User: The target is a response regulatory domain-containing protein from Oxalobacteraceae.

Target sequence: MAESTQILLVEPEPMLRRTVAMTARSLGLSQVHEAASIEAARRMLRARAFHGAVIAVDCVGRGGERRYDLSLVDELRAGGAANGTIPIAIMAEQATAELLHELRDRRISRVILKPFRAKVLLETIEQFGAAGKPRPGLPQRPA

Starting antibody Fv, numbered sequentially along each chain: VH: QVQLVQSGAEVKKPGASVKVSCKAFGYNFLRSAIHWVRQAPGQGLEWVGWITGGSGTTNYAQKFQGRVTMTRDTSISTAYMELSRLRSDDTAVYYCARTSPSTGVMSIWGQGTMVTVSS VL: DIQMTQSPSSVSASVGDRVTIACRASESISSKLNWYQQRPGKAPQLLIYAASTLQSGVPSRFSGSGSGTDFTLTINSLQPEDFATYYCQQNYFYTPTFGGGTKLEIK

Structure prediction before any mutation:
Amino acid sequence: MAESTQILLVEPEPMLRRTVAMTARSLGLSQVHEAASIEAARRMLRARAFHGAVIAVDCVGRGGERRYDLSLVDELRAGGAANGTIPIAIMAEQATAELLHELRDRRISRVILKPFRAKVLLETIEQFGAAGKPRPGLPQRPA
Amino acid sequence: QVQLVQSGAEVKKPGASVKVSCKAFGYNFLRSAIHWVRQAPGQGLEWVGWITGGSGTTNYAQKFQGRVTMTRDTSISTAYMELSRLRSDDTAVYYCARTSPSTGVMSIWGQGTMVTVSS
Amino acid sequence: DIQMTQSPSSVSASVGDRVTIACRASESISSKLNWYQQRPGKAPQLLIYAASTLQSGVPSRFSGSGSGTDFTLTINSLQPEDFATYYCQQNYFYTPTFGGGTKLEIK
Repeated sequence: MAESTQILLVEPEPMLRRTVAMTARSLGLSQVHEAASIEAARRMLRARAFHGAVIAVDCVGRGGERRYDLSLVDELRAGGAANGTIPIAIMAEQATAELLHELRDRRISRVILKPFRAKVLLETIEQFGAAGKPRPGLPQRPA
Repeated sequence: QVQLVQSGAEVKKPGASVKVSCKAFGYNFLRSAIHWVRQAPGQGLEWVGWITGGSGTTNYAQKFQGRVTMTRDTSISTAYMELSRLRSDDTAVYYCARTSPSTGVMSIWGQGTMVTVSS
Repeated sequence: DIQMTQSPSSVSASVGDRVTIACRASESISSKLNWYQQRPGKAPQLLIYAASTLQSGVPSRFSGSGSGTDFTLTINSLQPEDFATYYCQQNYFYTPTFGGGTKLEIK
């Protein structure tokens, strides 16, 4: 029996986390593991392998300013073992110049803007399950 | 050129501590982990732990919990491993190794630091 | 922690021989298995990652195969510089573990 696609979802805001998880589950082909914090996400990453991760990165700095917390992404890429090379989609409220600069060289598969579109999320989840496998009948495309 | 250069050999008495350094060149230290792996004379490789360059997050092998501390100084791209309450069976060559960001695999290794613990 | 078992612990062979080294994981690690070569007095060097992918600069006489729990490293046409100890290492679980090593001696 084939195992369903295992997705890690990291989103501190409870209503958004539930909405994203419900959307990701809607086709019945994925199992979504929800984390409300980076610490909970670390415990889950230590316990099992995932096919992909959706990570919210907005946070508030010391002075109340908008910041992006990419520490979990960097930790994953640096020492994540089986999870160290999985596709990562980030969620953010805006695709600011600062965010785009910070994402350079971090191997992010997708930026999902809030409020998210269900089609974008589902396409992203499909790519996690298909990572490294060409789709039947589609040509292989460079870049 | 990507390389790791470690501090020199150390001789210690039982009960002391040792701190080994590992200086990184030629890559973005903030985007990689440094692993520490040791090898007792005539023995195999034993993983000690890792530290991420950017956030400084650590993960230690259970055997070393409570005796090992890994730190880093991002301003000089250097990782450190400190082992306390040394015993004679801690005598080993201690290696640092960097994971490749694209594969997560220990692809670049330092030259090793011999630590000898004897009375 | 997951255990990695290598066999044989040592092997003697001649230049030109084909040598096969086995590594078994106590649990499935998919294809997350790496092979290292360590020459006497030197640091380990990565040979193969993801079970079968050769690291850049590694001669084509080295090959790896396997998935799940059983893996092999094969050296075709053994050369004098291949005298070394070989280690497998899994990077599937959070704590990486190494096999006990296989010492290859050239007759």

Expert: Every structure and outcome here is a computed prediction about the interface, with no laboratory measurement behind it.

User: What does heavy R31H do?

Expert: Heavy R31 lies in CDR-H1, with uncertain partners because the starting design cannot be placed reliably on the target. The substitution is predicted to be neutral. The variant's placement is uncertain too, and the start remains the baseline.

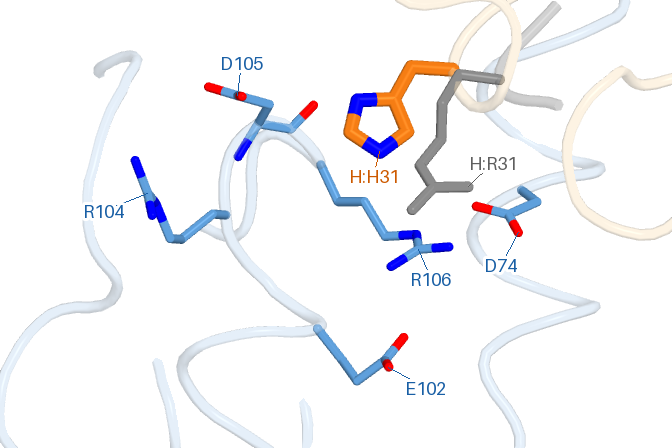
Heavy R31H, with the old side chain gray, the new one orange, and target D74, E102, R104, D105 and R106 blue. The close-ups each come from a single predicted structure, whose polar contacts are dashed; a bond that most other predictions lack is treated as absent in the text.

User: And heavy T52F?

Expert: Heavy T52, in CDR-H2, also has no assignable contacts. This variant is predicted to bind far better and becomes the baseline. The complex now has a defined arrangement, with the phenylalanine against target D74, E75 and A78. Its broad ring probably covers this helical surface as a small threonine cannot.

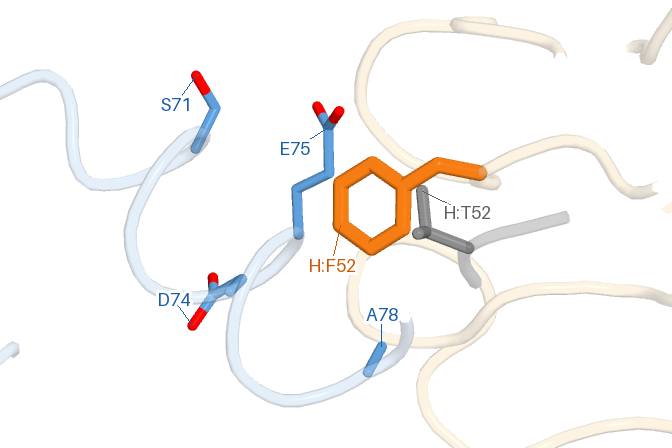
Heavy T52F beside target S71, D74, E75 and A78.

User: How does heavy A33H fare?

Expert: Heavy A33, in CDR-H1, just grazes target A78. Predicted binding is much weaker with histidine, although it rests against target E75 and A78. The larger, polar ring may crowd the patch that heavy F52 already occupies.

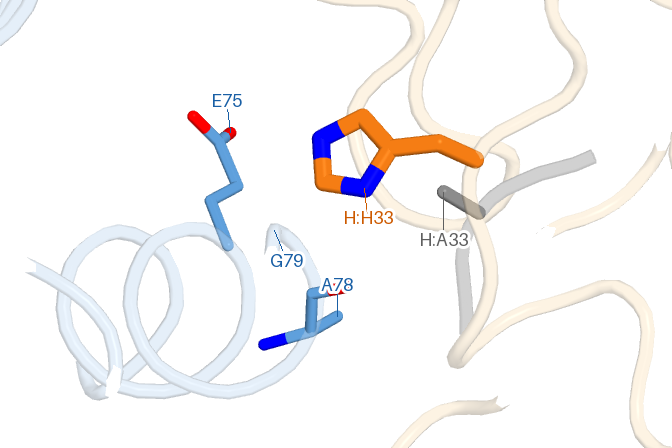
Heavy A33H with target E75, A78 and G79.

User: What about light F93S?

Expert: Light F93, in CDR-L3, makes only glancing contact with target A81. Predicted binding is essentially unchanged, so the baseline keeps phenylalanine. Serine brushes the same alanine, while light Y94 gains contact with target A81 and loses its hydrogen bond to target R46. The ring at light 93 seems dispensable.

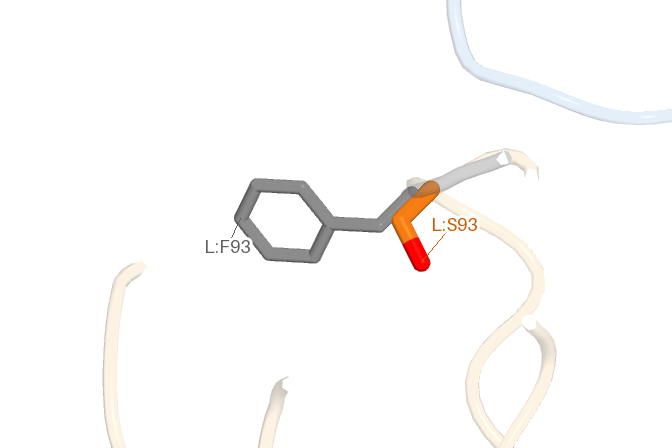
Light F93S, with no target residue near enough to draw.

User: What happens with heavy T57D?

Expert: Heavy T57, in CDR-H2, hydrogen-bonds to target R42 and lies against target E75. The substitution is predicted to diminish binding. Aspartate forms salt bridges with target R42 and R46, but also brings its negative charge close to target E75. That repulsion, with the cost of stripping water from a charged group, may outweigh the attraction.

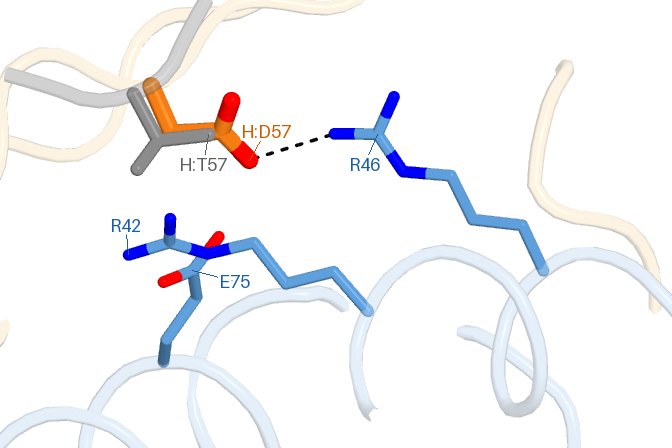
Heavy T57D among target R42, R46 and E75.

User: And light Y94N?

Expert: Light Y94, in CDR-L3, rests on target R46 and hydrogen-bonds to it. The variant is predicted to bind worse. Asparagine bonds to that arginine's backbone but gives up the packing, which may explain the decline. Elsewhere, light N91 gains a hydrogen bond to the target G80 backbone, and the heavy P101 backbone loses its bond to target R107.

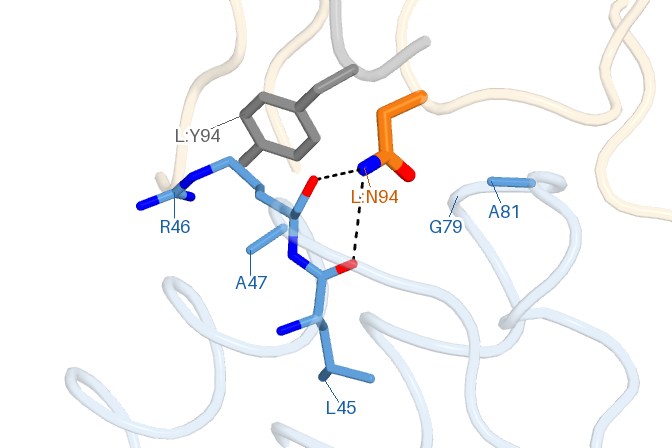
Light Y94N near target L45, R46, A47, G79 and A81.

User: What does light F93P do?

Expert: The baseline phenylalanine only skims target A81. Proline is predicted to be strongly deleterious, leaving no dependable placement on the target. Since serine is tolerated, the likely problem is the backbone: proline restricts its angles and could distort CDR-L3.

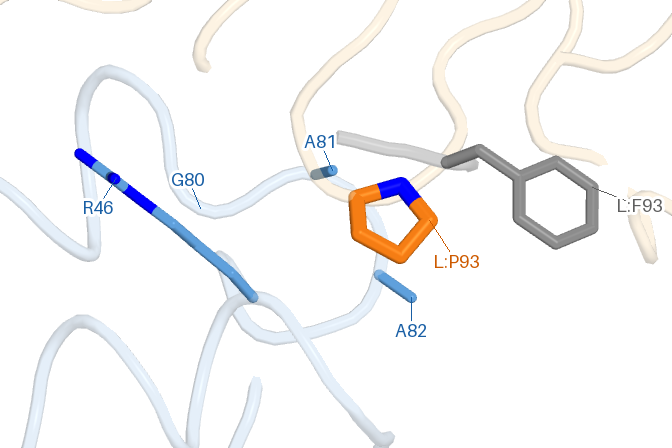
Light F93P overlaid on the baseline's pose, with target R46, G80, A81 and A82.

User: How about light Y94Q?

Expert: This replaces the tyrosine that leans on and hydrogen-bonds to target R46. Predicted binding is far weaker. Glutamine still touches the arginine, without the hydrogen bond, and light N91 and heavy P101 show the same gain and loss as with asparagine. A flexible amide appears to be a poor stand-in for the ring, though the contacts do not explain why glutamine costs more.

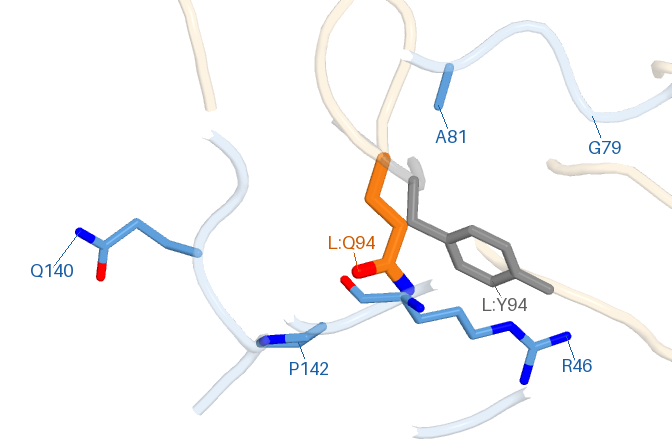
Light Y94Q with target R46, G79, A81, Q140 and P142.

User: What does heavy R31H do on the current baseline?

Expert: Heavy R31 now forms salt bridges with target D74 and D105, and lies against target D74 and the like-charged R106. Here histidine is predicted to diminish binding sharply, and the arrangement of the complex becomes uncertain. Shorter and mostly uncharged, it probably cannot sustain those bridges. The earlier neutral result may simply reflect a design with no settled interface to lose.

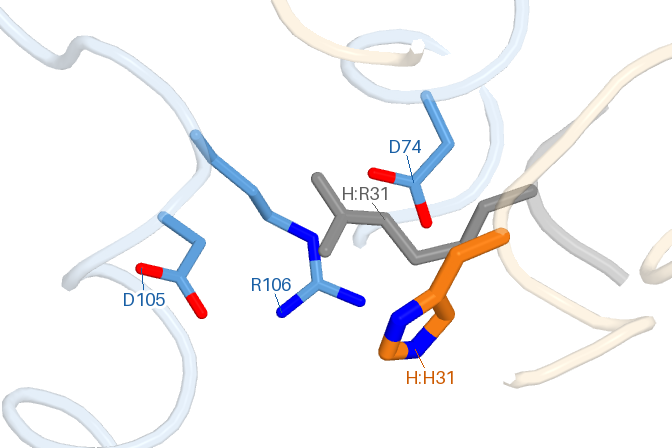
Heavy R31H beside target D74, D105 and R106.

User: And light Y94W?

Expert: Tyrosine again supplies packing and a hydrogen bond at target R46. With tryptophan, the design is predicted to bind far worse. No reliable contacts can be read, but the larger ring may not fit. Aromatic character alone is apparently not enough.

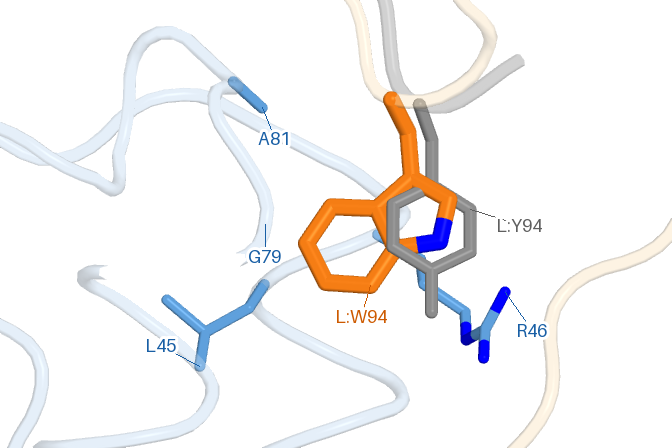
Light Y94W near target L45, R46, G79 and A81.

User: How does light Y92E turn out?

Expert: Light Y92, in CDR-L3, sits against target A82, and their backbones share a hydrogen bond. The substitution is predicted to be highly deleterious, and the antibody no longer docks convincingly. Glutamate could in principle keep the backbone bond, so lost ring packing or a charge beside nonpolar alanine is the likelier cause.

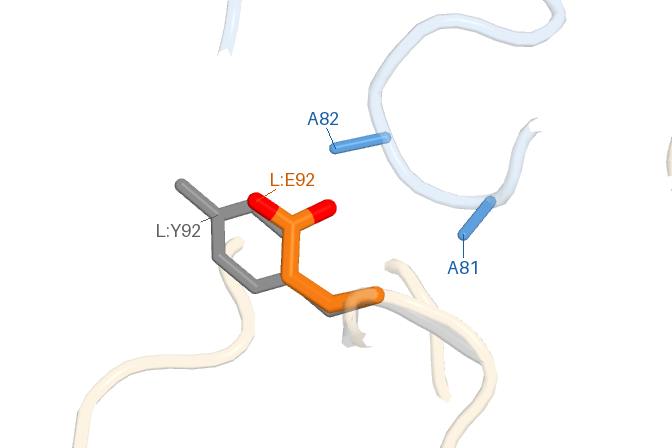
Light Y92E overlaid on the baseline's pose, with target A81 and A82.

User: What about light P96R?

Expert: Light P96, in CDR-L3, has no consistent contact with the target. Arginine is predicted to boost binding and joins heavy T52F in the baseline. It hydrogen-bonds to the target G79 backbone and rests on target A81, so its long reach probably fills an unused space. Heavy N59 also gains a hydrogen bond to target R46, while light Y94 loses its own and gains packing against target L45 and G80.

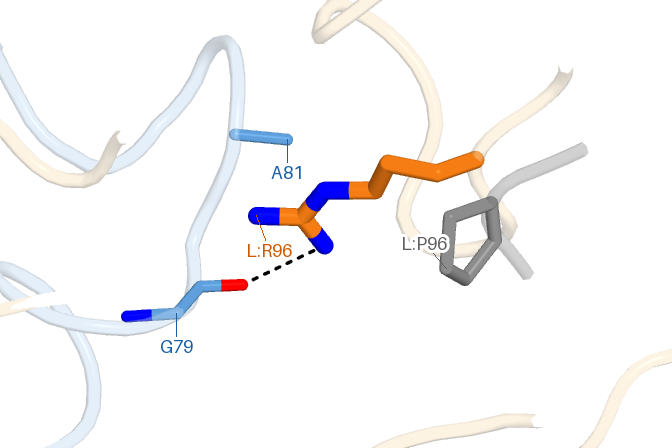
Light P96R with target G79 and A81.

User: What happens with heavy R31Q?

Expert: Heavy R31 still pairs with target D74 and D105 and touches target R106. Predicted binding is much weaker with glutamine. It merely brushes target A78, and light K32 loses its hydrogen bond to target T85. Polarity without a positive charge seems insufficient for these aspartates.

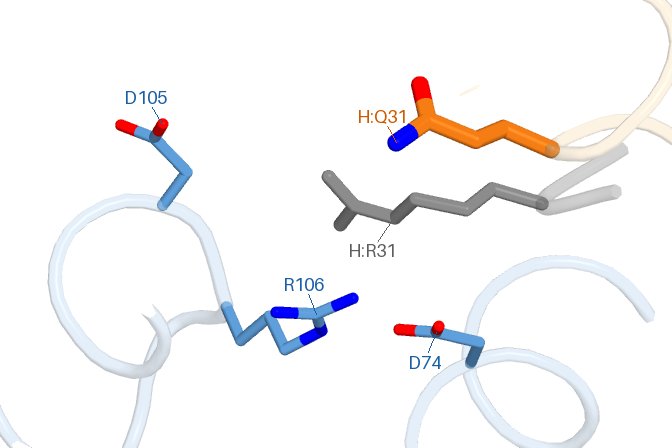
Heavy R31Q near target D74, D105 and R106.

User: And heavy R31H, with light P96R present?

Expert: The arginine being replaced has the same salt bridges to target D74 and D105. The variant is predicted to bind far worse, and its position on the target is unresolved. The added light-chain contacts apparently cannot make up for the missing charge.

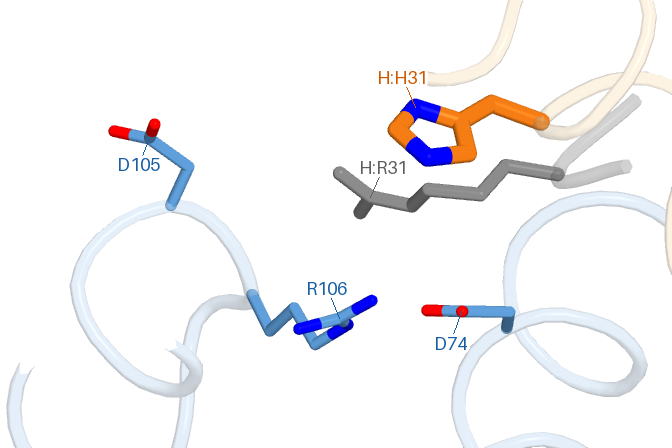
Heavy R31H with target D74, D105 and R106.

User: What does light F93V do?

Expert: Light F93 still has only marginal contact with target A81. Predicted binding is stronger with valine, which enters the baseline. Valine's own contact is just as faint, but light K32 gains packing against target A82, while the heavy T58 backbone loses a hydrogen bond to target R46. These shifts do not clearly explain the gain. A compact, branched side chain may favor a useful loop shape, although the serine and proline comparisons come from a different baseline.

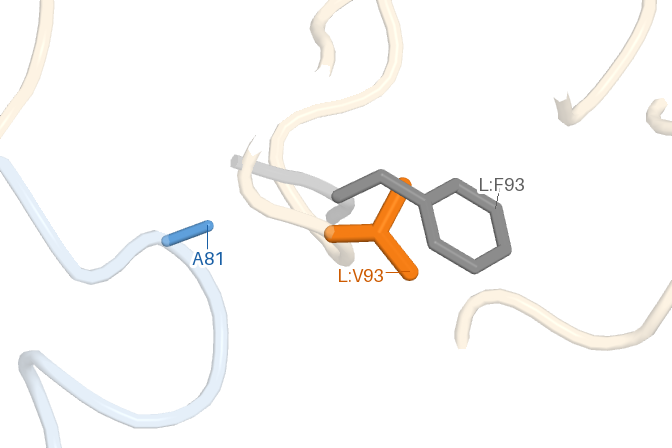
Light F93V beside target A81.

User: Which design is best overall?

Expert: The variant combining heavy T52F with light F93V/P96R ranks highest and is predicted to bind far better than the start.

Its sequence: VH: QVQLVQSGAEVKKPGASVKVSCKAFGYNFLRSAIHWVRQAPGQGLEWVGWIFGGSGTTNYAQKFQGRVTMTRDTSISTAYMELSRLRSDDTAVYYCARTSPSTGVMSIWGQGTMVTVSS VL: DIQMTQSPSSVSASVGDRVTIACRASESISSKLNWYQQRPGKAPQLLIYAASTLQSGVPSRFSGSGSGTDFTLTINSLQPEDFATYYCQQNYVYTRTFGGGTKLEIK

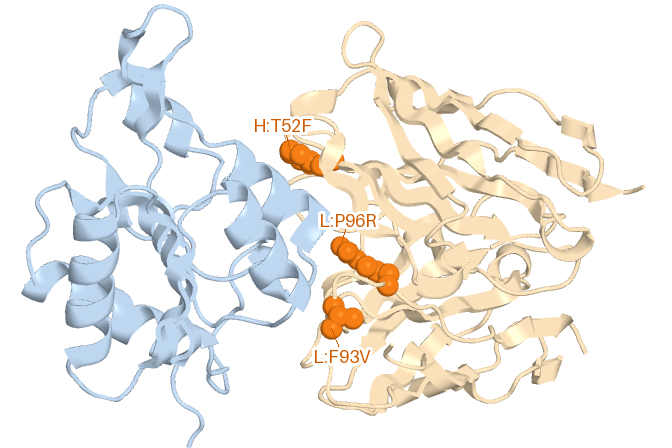
The whole final complex, with the target pale blue, the binder pale orange, and the side chains from heavy T52F and light F93V/P96R as orange spheres.

User: What does this target want from a binder?

Expert: On the heavy chain, the predictions favor arginine at 31 for target D74 and D105, an aromatic ring at 52 over target D74, E75 and A78, a small residue at 33, and neutral threonine at 57 between target R42 and E75. Heavy W50, S55, N59, T99, P101 and S102 add modelled contacts that no variant tests directly.

On the light chain, they favor tyrosine at 92 against target A82, tyrosine at 94 against target L45, R46 and G80, and arginine at 96 reaching the target G79 backbone. Valine is preferred at 93, probably for an indirect reason, and light K32 and N91 also engage target A82.

The predictions argue against removing the charge at heavy 31, putting bulky histidine at heavy 33, placing acids at heavy 57 or light 92, introducing proline at light 93, and trading light Y94 for an amide or tryptophan.